# Reading a nanobody interface against a DUF4287 protein

The binder covers a surface made of helices and the short loops beside them, where alanines, glycines and leucines lie among charged side chains. This surface belongs to a DUF4287 domain-containing protein from Alphaproteobacteria, and the binder is a nanobody (VHH).

Target sequence: MSFQAYLDTIQAKTGLDADALKAGADAAGLAIGGVLKPDVKAGQVVAWGKDELGLGHGHAMAVYALLSGQRKPGD

Starting nanobody: EVQLVESGGGLVQPGRSLTLSCAASGSIPRPAVAGWYRQAPGKQRELVAAIIFSITEYADSVKGRFTISRDNAKNSIYLQMNSLRPEDTALYYCARILYSFGEADYWGQGTQVTVSS

Predicted complex (target, then binder):
């Protein structure tokens, strides 16, 4: 499954595309300009994805990959 | 596959309060970006309140009287309506809002609020 397919599923479930996920992370205090703050750990992002966005673990990990810069839309 | 169901409407006297509820379908998480809209007869549907992650926004006509909130455990979004006026009479809809477009893509059926003496 491609990274874009994870993002497509997240968008279908939540109504949030990649830009919206970045905005949500900013609003949650996890990121600045869609980039994770240096002291934010993967577990905090995964917990946010699960608790606030209602995502399962795999999709919450995909949100972390996006926000950490490890993956980008289209990958 | 998103289904939103509103409840809590009714007939109330001016100055009273109502709480509207919006329950999201169990297989789909409640929207992190959502709003309450209302439509009075012969008028256009208007956004009353929005919740955008942790940020709330309100129409000028309801600021200080209405509060939108979200309860993740109950998979629900609420609208607390205080100090109701006759001009608040409308069909109230809960909707998921697409953050990047600012437009709703899923709507509930609506719950009627009537404020009359």
């Amino acid at each position: 499954m491609s990274f874009q397919a994870y993002l497509d599923t997240i968008q279908a479930k939540t109504g949030l595309d990649a830009d919206a996920l970045k905005a949500g992370a900013d609003a949650a205090g996890l990121a600045i300009g869609g980039v994770l703050k240096p002291d934010v750990k993967a577990g905090q992002v995964v917990a946010w994805g699960k608790d606030e966005l209602g995502l399962g673990h795999g999709h919450a990990m995909a949100v972390y990959a996006l926000l950490s810069g490890q993956r980008k839309p289209g990958d | 596959e998103v289904q939103l169901v509103e409840s809590g409407g009714g007939l109330v006297q001016p100055g009273r309060s109502l709480t509207l509820s919006c329950a999201a379908s169990g297989s789909i998480p409640r929207p992190a970006v959502a709003g309450w809209y209302r439509q009075a007869p012969g008028k256009q549907r208007e956004l009353v309140a929005a919740i955008i992650f942790s940020i709330t926004e309100y129409a000028d006509s309801v600021k200080g009287r209405f509060t939108i909130s979200r309860d993740n455990a109950k998979n629900s979004i609420y609208l607390q309506m205080n100090s109701l006026r006759p001009e608040d009479t409308a069909l109230y809809y809960c909707a998921r809002i697409l953050y990047s477009f600012g437009e709703a893509d899923y709507w509930g059926q609506g719950t009627q609020v009537t404020v009359s003496s």

Every structure and outcome here is a computer prediction, and none is measured in a laboratory. Residues are numbered sequentially along each chain, without an antibody numbering scheme. Each step compares a variant with the working design, the best so far, and its changes carry forward only if it ranks better.

## Step 1: R30S, Y99P and S100F

Problem: How does R30S in CDR1 fare together with Y99P and S100F in CDR3?

Solution: The variant ranks far worse. In the starting design, R30 hydrogen-bonds to the backbone of target D51 and E52, Y99 lies against target A20 and A23, and S100 hydrogen-bonds to target D17. The variant cannot be placed reliably, and no single change can be blamed.

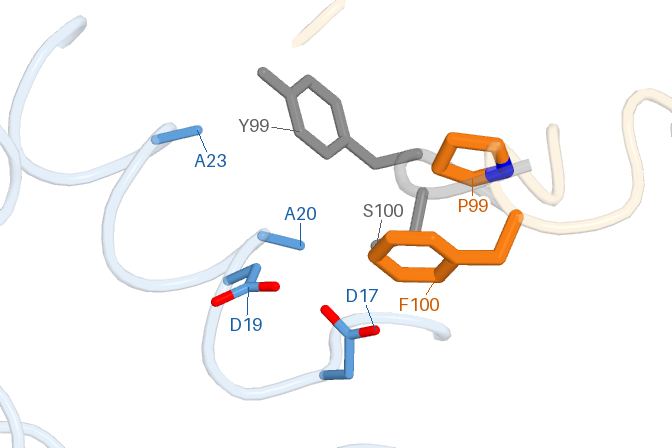
Y99P and S100F are overlaid on the earlier pose near target D17, A20 and A23, with old side chains gray, new ones orange and target residues blue. In every panel, a dashed line is a polar contact in that particular model; only those that persist from model to model count as bonds in the text.

## Step 2: R96S

Problem: What does shortening a CDR3 arginine through R96S do?

Solution: It is predicted to be strongly deleterious. R96 rests against target T14 and G15, where a helix turns into a loop. No dependable complex emerges with serine, which probably cannot reach that far.

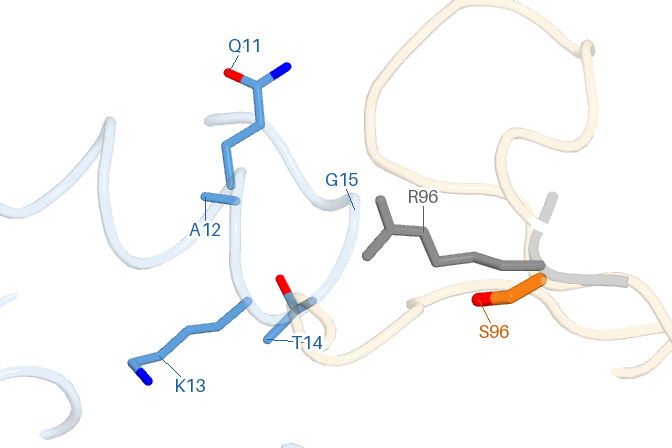
R96S is overlaid on the earlier pose beside target Q11 through G15.

## Step 3: R96K

Problem: How does R96K, which keeps the positive charge, compare with the working design?

Solution: It ranks far worse. The fit against target T14 and G15 gives way to an uncertain placement. Charge alone seems insufficient, which suggests a role for arginine's flat, hydrogen-bonding guanidinium group.

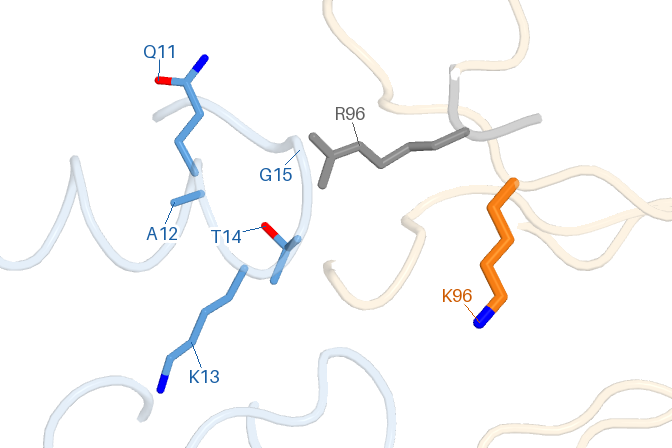
R96K is shown beside target Q11 through G15.

## Step 4: R30K, V33L and Y99R

Problem: What follows when the CDR1 changes R30K and V33L accompany Y99R?

Solution: The combination is predicted to be strongly deleterious. Beforehand, R30 bonds to the target backbone at D51 and E52, V33 grazes target L16, and Y99 covers target A20 and A23. The new arrangement is too uncertain to separate the three effects.

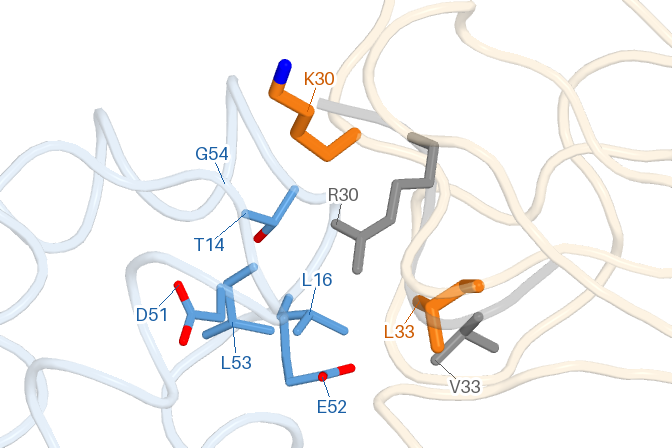
R30K and V33L appear with target T14, L16 and D51 through G54.

## Step 5: I28Q

Problem: How does the polar change I28Q in CDR1 rank?

Solution: It ranks far worse. I28 leans on target K13, whereas the glutamine variant has no trustworthy placement. Lysine's hydrocarbon stem may suit a compact nonpolar neighbor better than an amide.

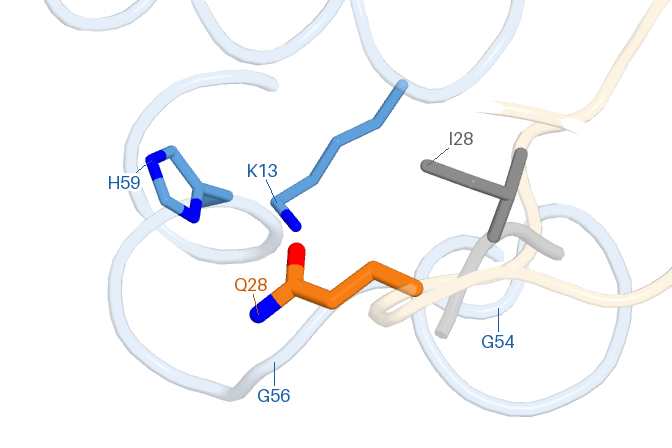
I28Q is overlaid on the earlier pose near target K13, G54, G56 and H59.

## Step 6: Y99A

Problem: What is the effect of trimming a CDR3 side chain with Y99A?

Solution: The change is predicted to be strongly deleterious. Y99 covers target A20 and A23, whose small side chains leave room for a ring on the helix face. Alanine probably cannot span this patch, and the complex becomes uncertain.

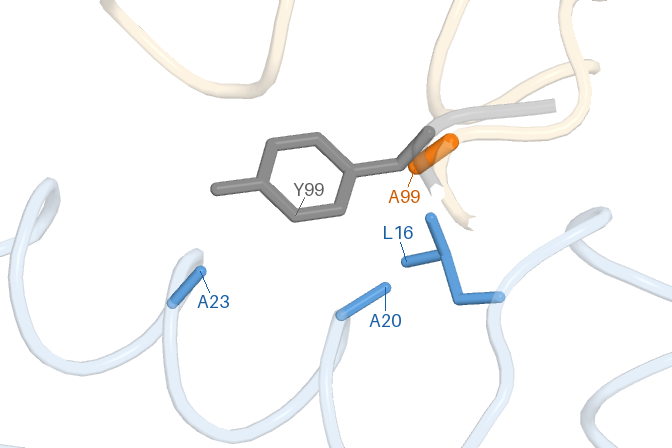
Y99A is shown with target L16, A20 and A23.

## Step 7: P29L

Problem: What happens when P29L replaces a proline in CDR1?

Solution: The variant ranks better and becomes the working design. L29 keeps proline's packing against target K13 and G54 and adds a backbone-to-backbone hydrogen bond with K13. Proline lacks a backbone NH, so supplying one plausibly explains the gain. Nearby, binder R30 settles against target L53 and G54 but loses its bond to the target's E52 backbone.

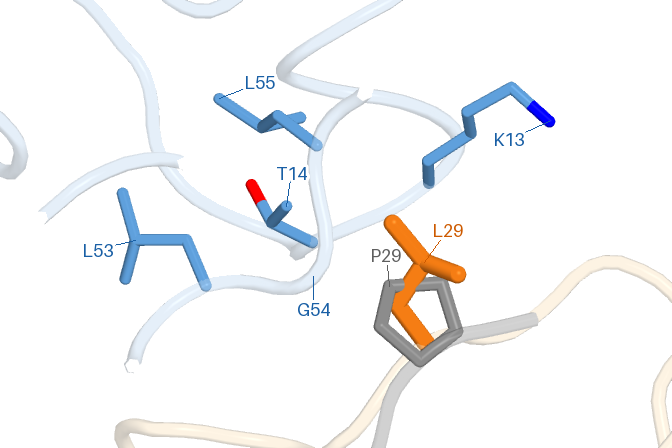
P29L is shown among target K13, T14, L53 and G54.

## Step 8: L29D, R96H and S100Y

Problem: How do L29D, R96H and S100Y fare together?

Solution: They rank far worse. In the working design, L29 bonds to the backbone of target K13, R96 to that of target A12, and S100 to target D17. The variant has no reliable placement, leaving each change's share unknown.

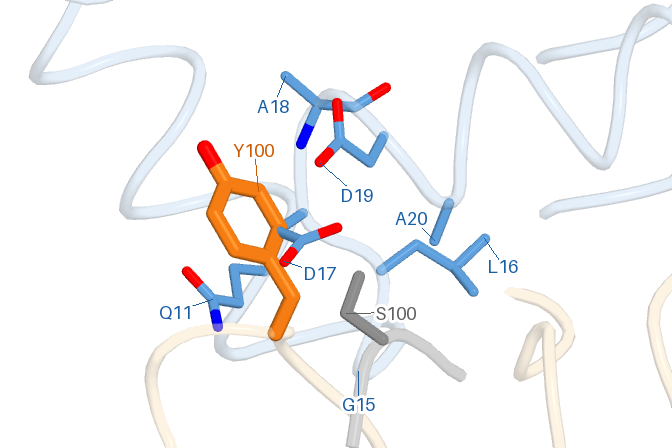
S100Y is overlaid on the earlier pose near target G15 through A20.

## Step 9: F101S

Problem: What does exchanging a CDR3 ring for a hydroxyl through F101S do?

Solution: It is predicted to be beneficial and joins P29L in the working design. Neither F101 nor S101 touches the target consistently. Binder R30 gains a hydrogen bond to the backbone of target K50 and loses its packing against target L53, but these shifts do not clearly explain the gain.

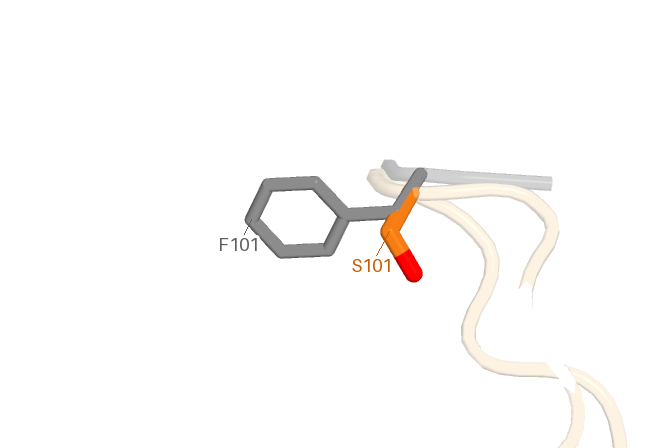
F101S is shown with no target residue near enough to draw.

## Step 10: L29D, S54W and L98R

Problem: Where does a variant with L29D, S54W and L98R, one change in each CDR, rank?

Solution: It ranks far worse. Beforehand, L29 nestles against target K13 and T14, S54 brushes target A27, and L98 sits on target G15. Added charge or bulk could disturb these spots, but no dependable complex shows which matters.

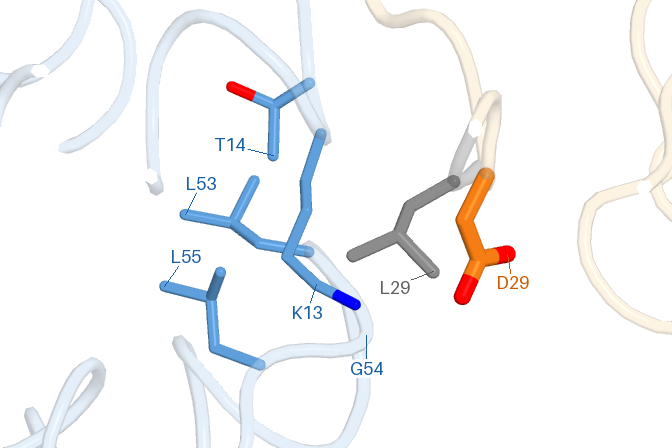
L29D appears among target K13, T14, L53 and G54.

## Step 11: L29T, R30L and A104P

Problem: What results from L29T and R30L in CDR1 with A104P in CDR3?

Solution: The variant ranks far better, and all three changes enter the working design. T29 retains the backbone-to-backbone bond with target K13, adds hydrogen bonds to the backbone of target K13 and L53, and fits against target L53 and G54. Threonine offers both a hydroxyl for exposed backbone and a methyl for packing.

L30 gives up arginine's bonds to target K50 and D51 and makes no lasting contact, while binder position 104 makes none before or after. In the framework, R70 gains a salt bridge and a backbone hydrogen bond with target E52, and binder N72 now packs against that glutamate. Because the changes arrive together, none earns the credit alone.

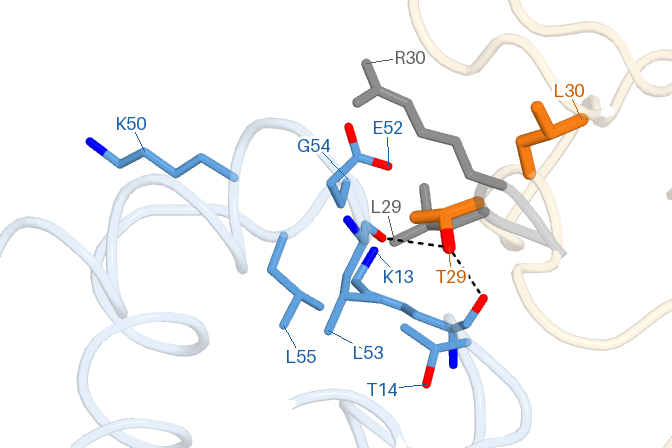
L29T and R30L are shown with target K13, K50, E52, L53 and G54.

## Step 12: S27F, T29R and R96F

Problem: How does the design respond to S27F and T29R in CDR1 plus R96F?

Solution: The set is predicted to be strongly deleterious. S27 only skims target K13, but T29 bonds to the target backbone at K13 and L53, and R96 does so at A12 and K13. Losing those side-chain bonds may contribute, although the variant's placement is too uncertain to tell.

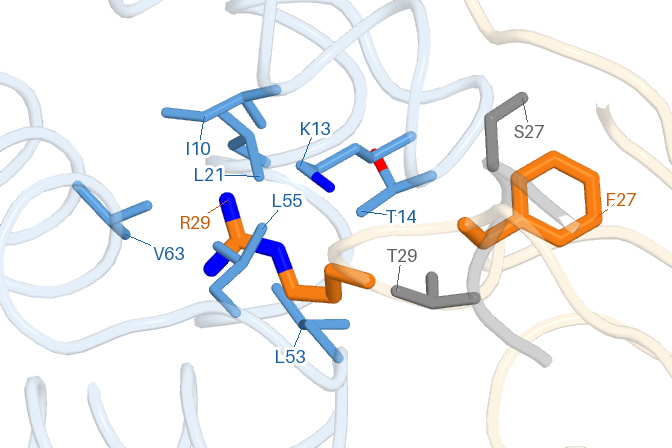
T29R and S27F are overlaid on the earlier pose near target K13, T14 and L53.

## Step 13: Y99R

Problem: What does Y99R do on its own?

Solution: It ranks far worse. Tyrosine's contact with target A20 and A23 gives way to an unresolved complex. Since alanine also fares poorly here, the patch seems to favor a broad ring over either a small side chain or a long charged one.

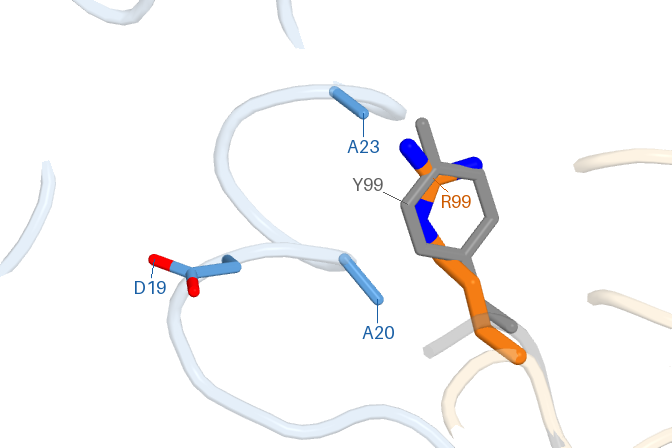
Y99R is shown beside target D19, A20 and A23.

## Step 14: A32L, R96D and Y99L

Problem: How does A32L in CDR1 fare alongside R96D and Y99L?

Solution: Together they are predicted to be strongly deleterious. A32 makes only glancing contact with target L53, while R96 caps the target's A12 to G15 stretch and Y99 covers its alanine patch. The variant cannot be confidently placed. Charge reversal and ring loss are plausible causes, but neither is isolated.

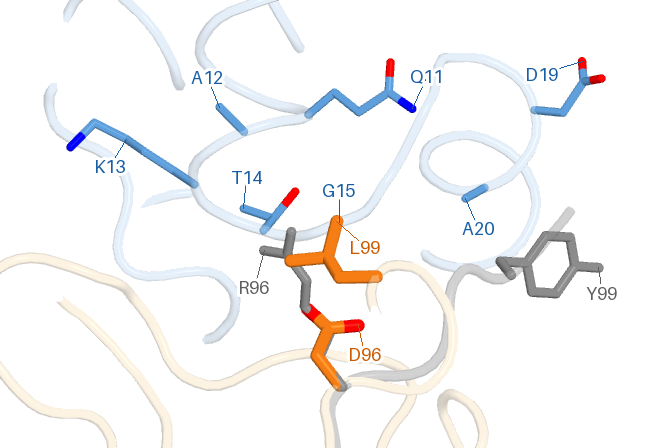
R96D and Y99L are overlaid on the earlier pose near target Q11 through G15 and A20.

## Step 15: I28F

Problem: How does I28F, a larger nonpolar side chain in CDR1, rank?

Solution: It ranks far worse. Both I28 in the working design and F28 merely graze target A12 and K13, and binder N72 loses its packing against target E52. These small differences do not account for so large a drop.

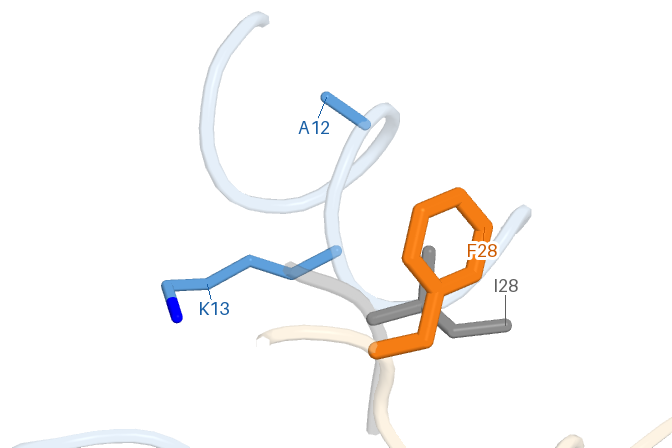
I28F appears beside target A12 and K13.

## Step 16: S54T

Problem: What does adding a methyl group in CDR2 through S54T do?

Solution: It is predicted to be strongly deleterious. T54 presses against target A27, which serine only brushes, and binder T29 gains packing with target K13. However, target E52 loses its backbone bond from binder R70 and its packing with binder N72. The extra bulk may nudge the framework out of position.

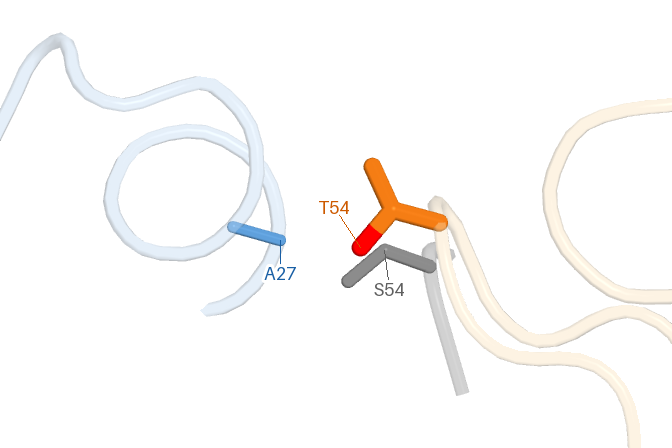
S54T is shown next to target A27.

## Step 17: F53I

Problem: How does F53I, which keeps this CDR2 position hydrophobic, compare?

Solution: It ranks far worse. F53 spreads over target L16, A23, G24 and A27, whereas isoleucine yields no reliable complex. A flat ring probably fits this glycine and alanine surface better than a branched chain.

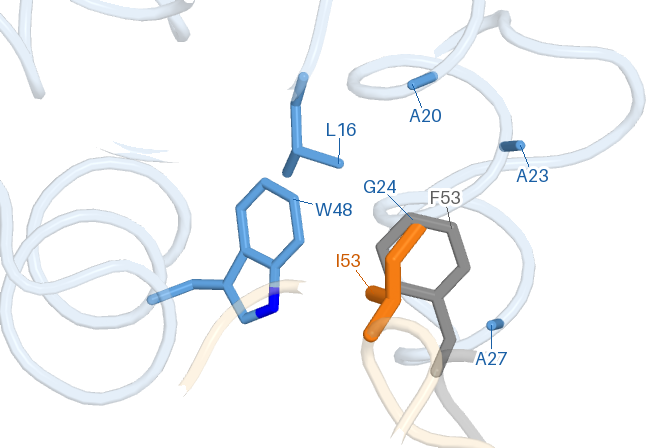
F53I is shown with target L16, A23, G24 and A27.

## Step 18: S27E

Problem: What follows from placing a negative charge in CDR1 with S27E?

Solution: The change is predicted to be strongly deleterious. Serine and glutamate both touch target K13 only lightly, and no salt bridge appears. The contacts leave this result unexplained.

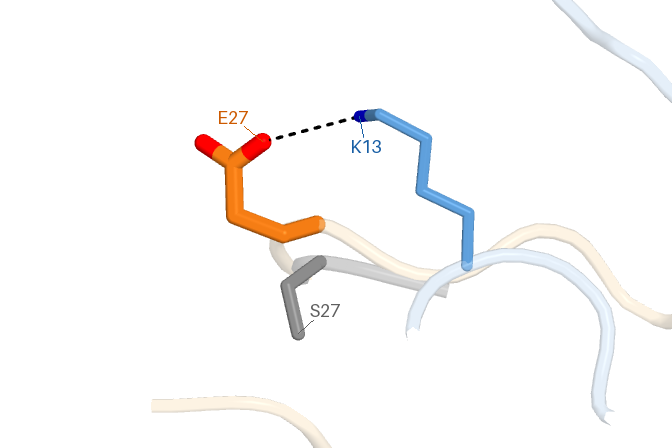
S27E appears beside target K13.

## Step 19: T29S

Problem: Where does T29S, which keeps the hydroxyl and drops the methyl, rank?

Solution: It ranks far worse. S29 preserves the backbone-to-backbone bond with target K13 and the bond to target L53, but loses the additional K13 bond and the packing against target L53 and G54. Binder N72 also stops packing against target E52. Threonine's methyl probably both fills space and orients the hydroxyl.

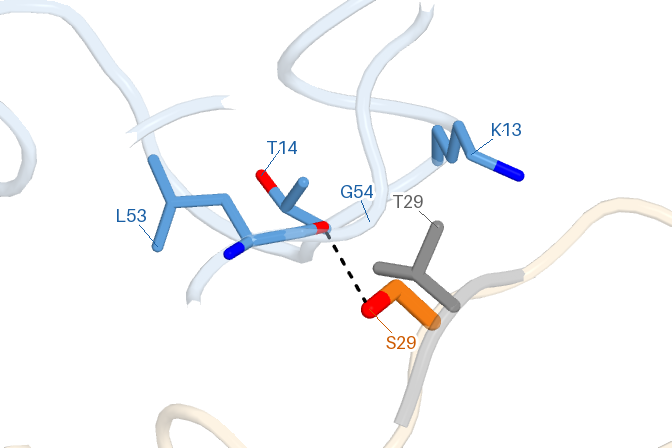
T29S is shown among target K13, T14, L53 and G54.

## The final design: P29T, R30L, F101S and A104P

The best of the series is the variant from step 11, which ranks far better than the start and has a confidently predicted interface.

Final sequence: EVQLVESGGGLVQPGRSLTLSCAASGSITLPAVAGWYRQAPGKQRELVAAIIFSITEYADSVKGRFTISRDNAKNSIYLQMNSLRPEDTALYYCARILYSSGEPDYWGQGTQVTVSS

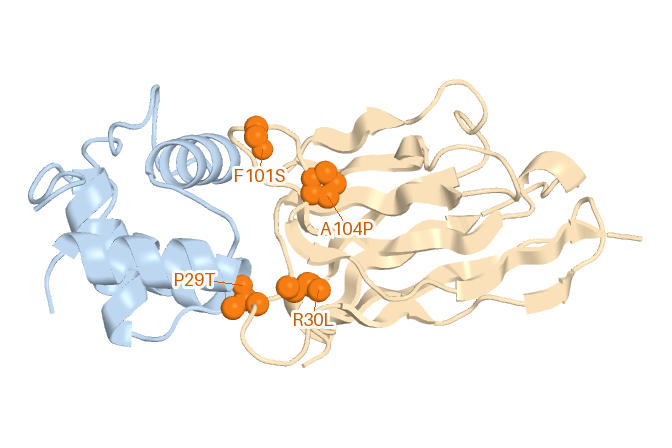
The whole final complex shows the target in pale blue, the binder in pale orange and the side chains that differ from the start as orange spheres.

## What this target wants from a binder

The predictions favor hydrogen bonds to the target's exposed backbone. Threonine at binder position 29 bridges target K13 and L53, and arginine at 96 reaches target A12 and K13. They also favor aromatic rings over the small residues of the helix face, with binder F53 on target L16, A23, G24 and A27, and binder Y99 on target A20 and A23.

Around this core, framework R70 and N72 engage the target's acidic D51 and E52 patch, binder L98 covers target G15, and binder S100 bonds to target D17, although none of these four is changed alone. Binder positions 30, 101 and 104 need no steady contact in the best model.

The predictions argue against losing either ring or replacing binder R96, even with lysine. They also disfavor glutamine or phenylalanine at binder position 28 and glutamate at 27. Even a single methyl group, whether removed from binder T29 or added to binder S54, is predicted to be strongly deleterious.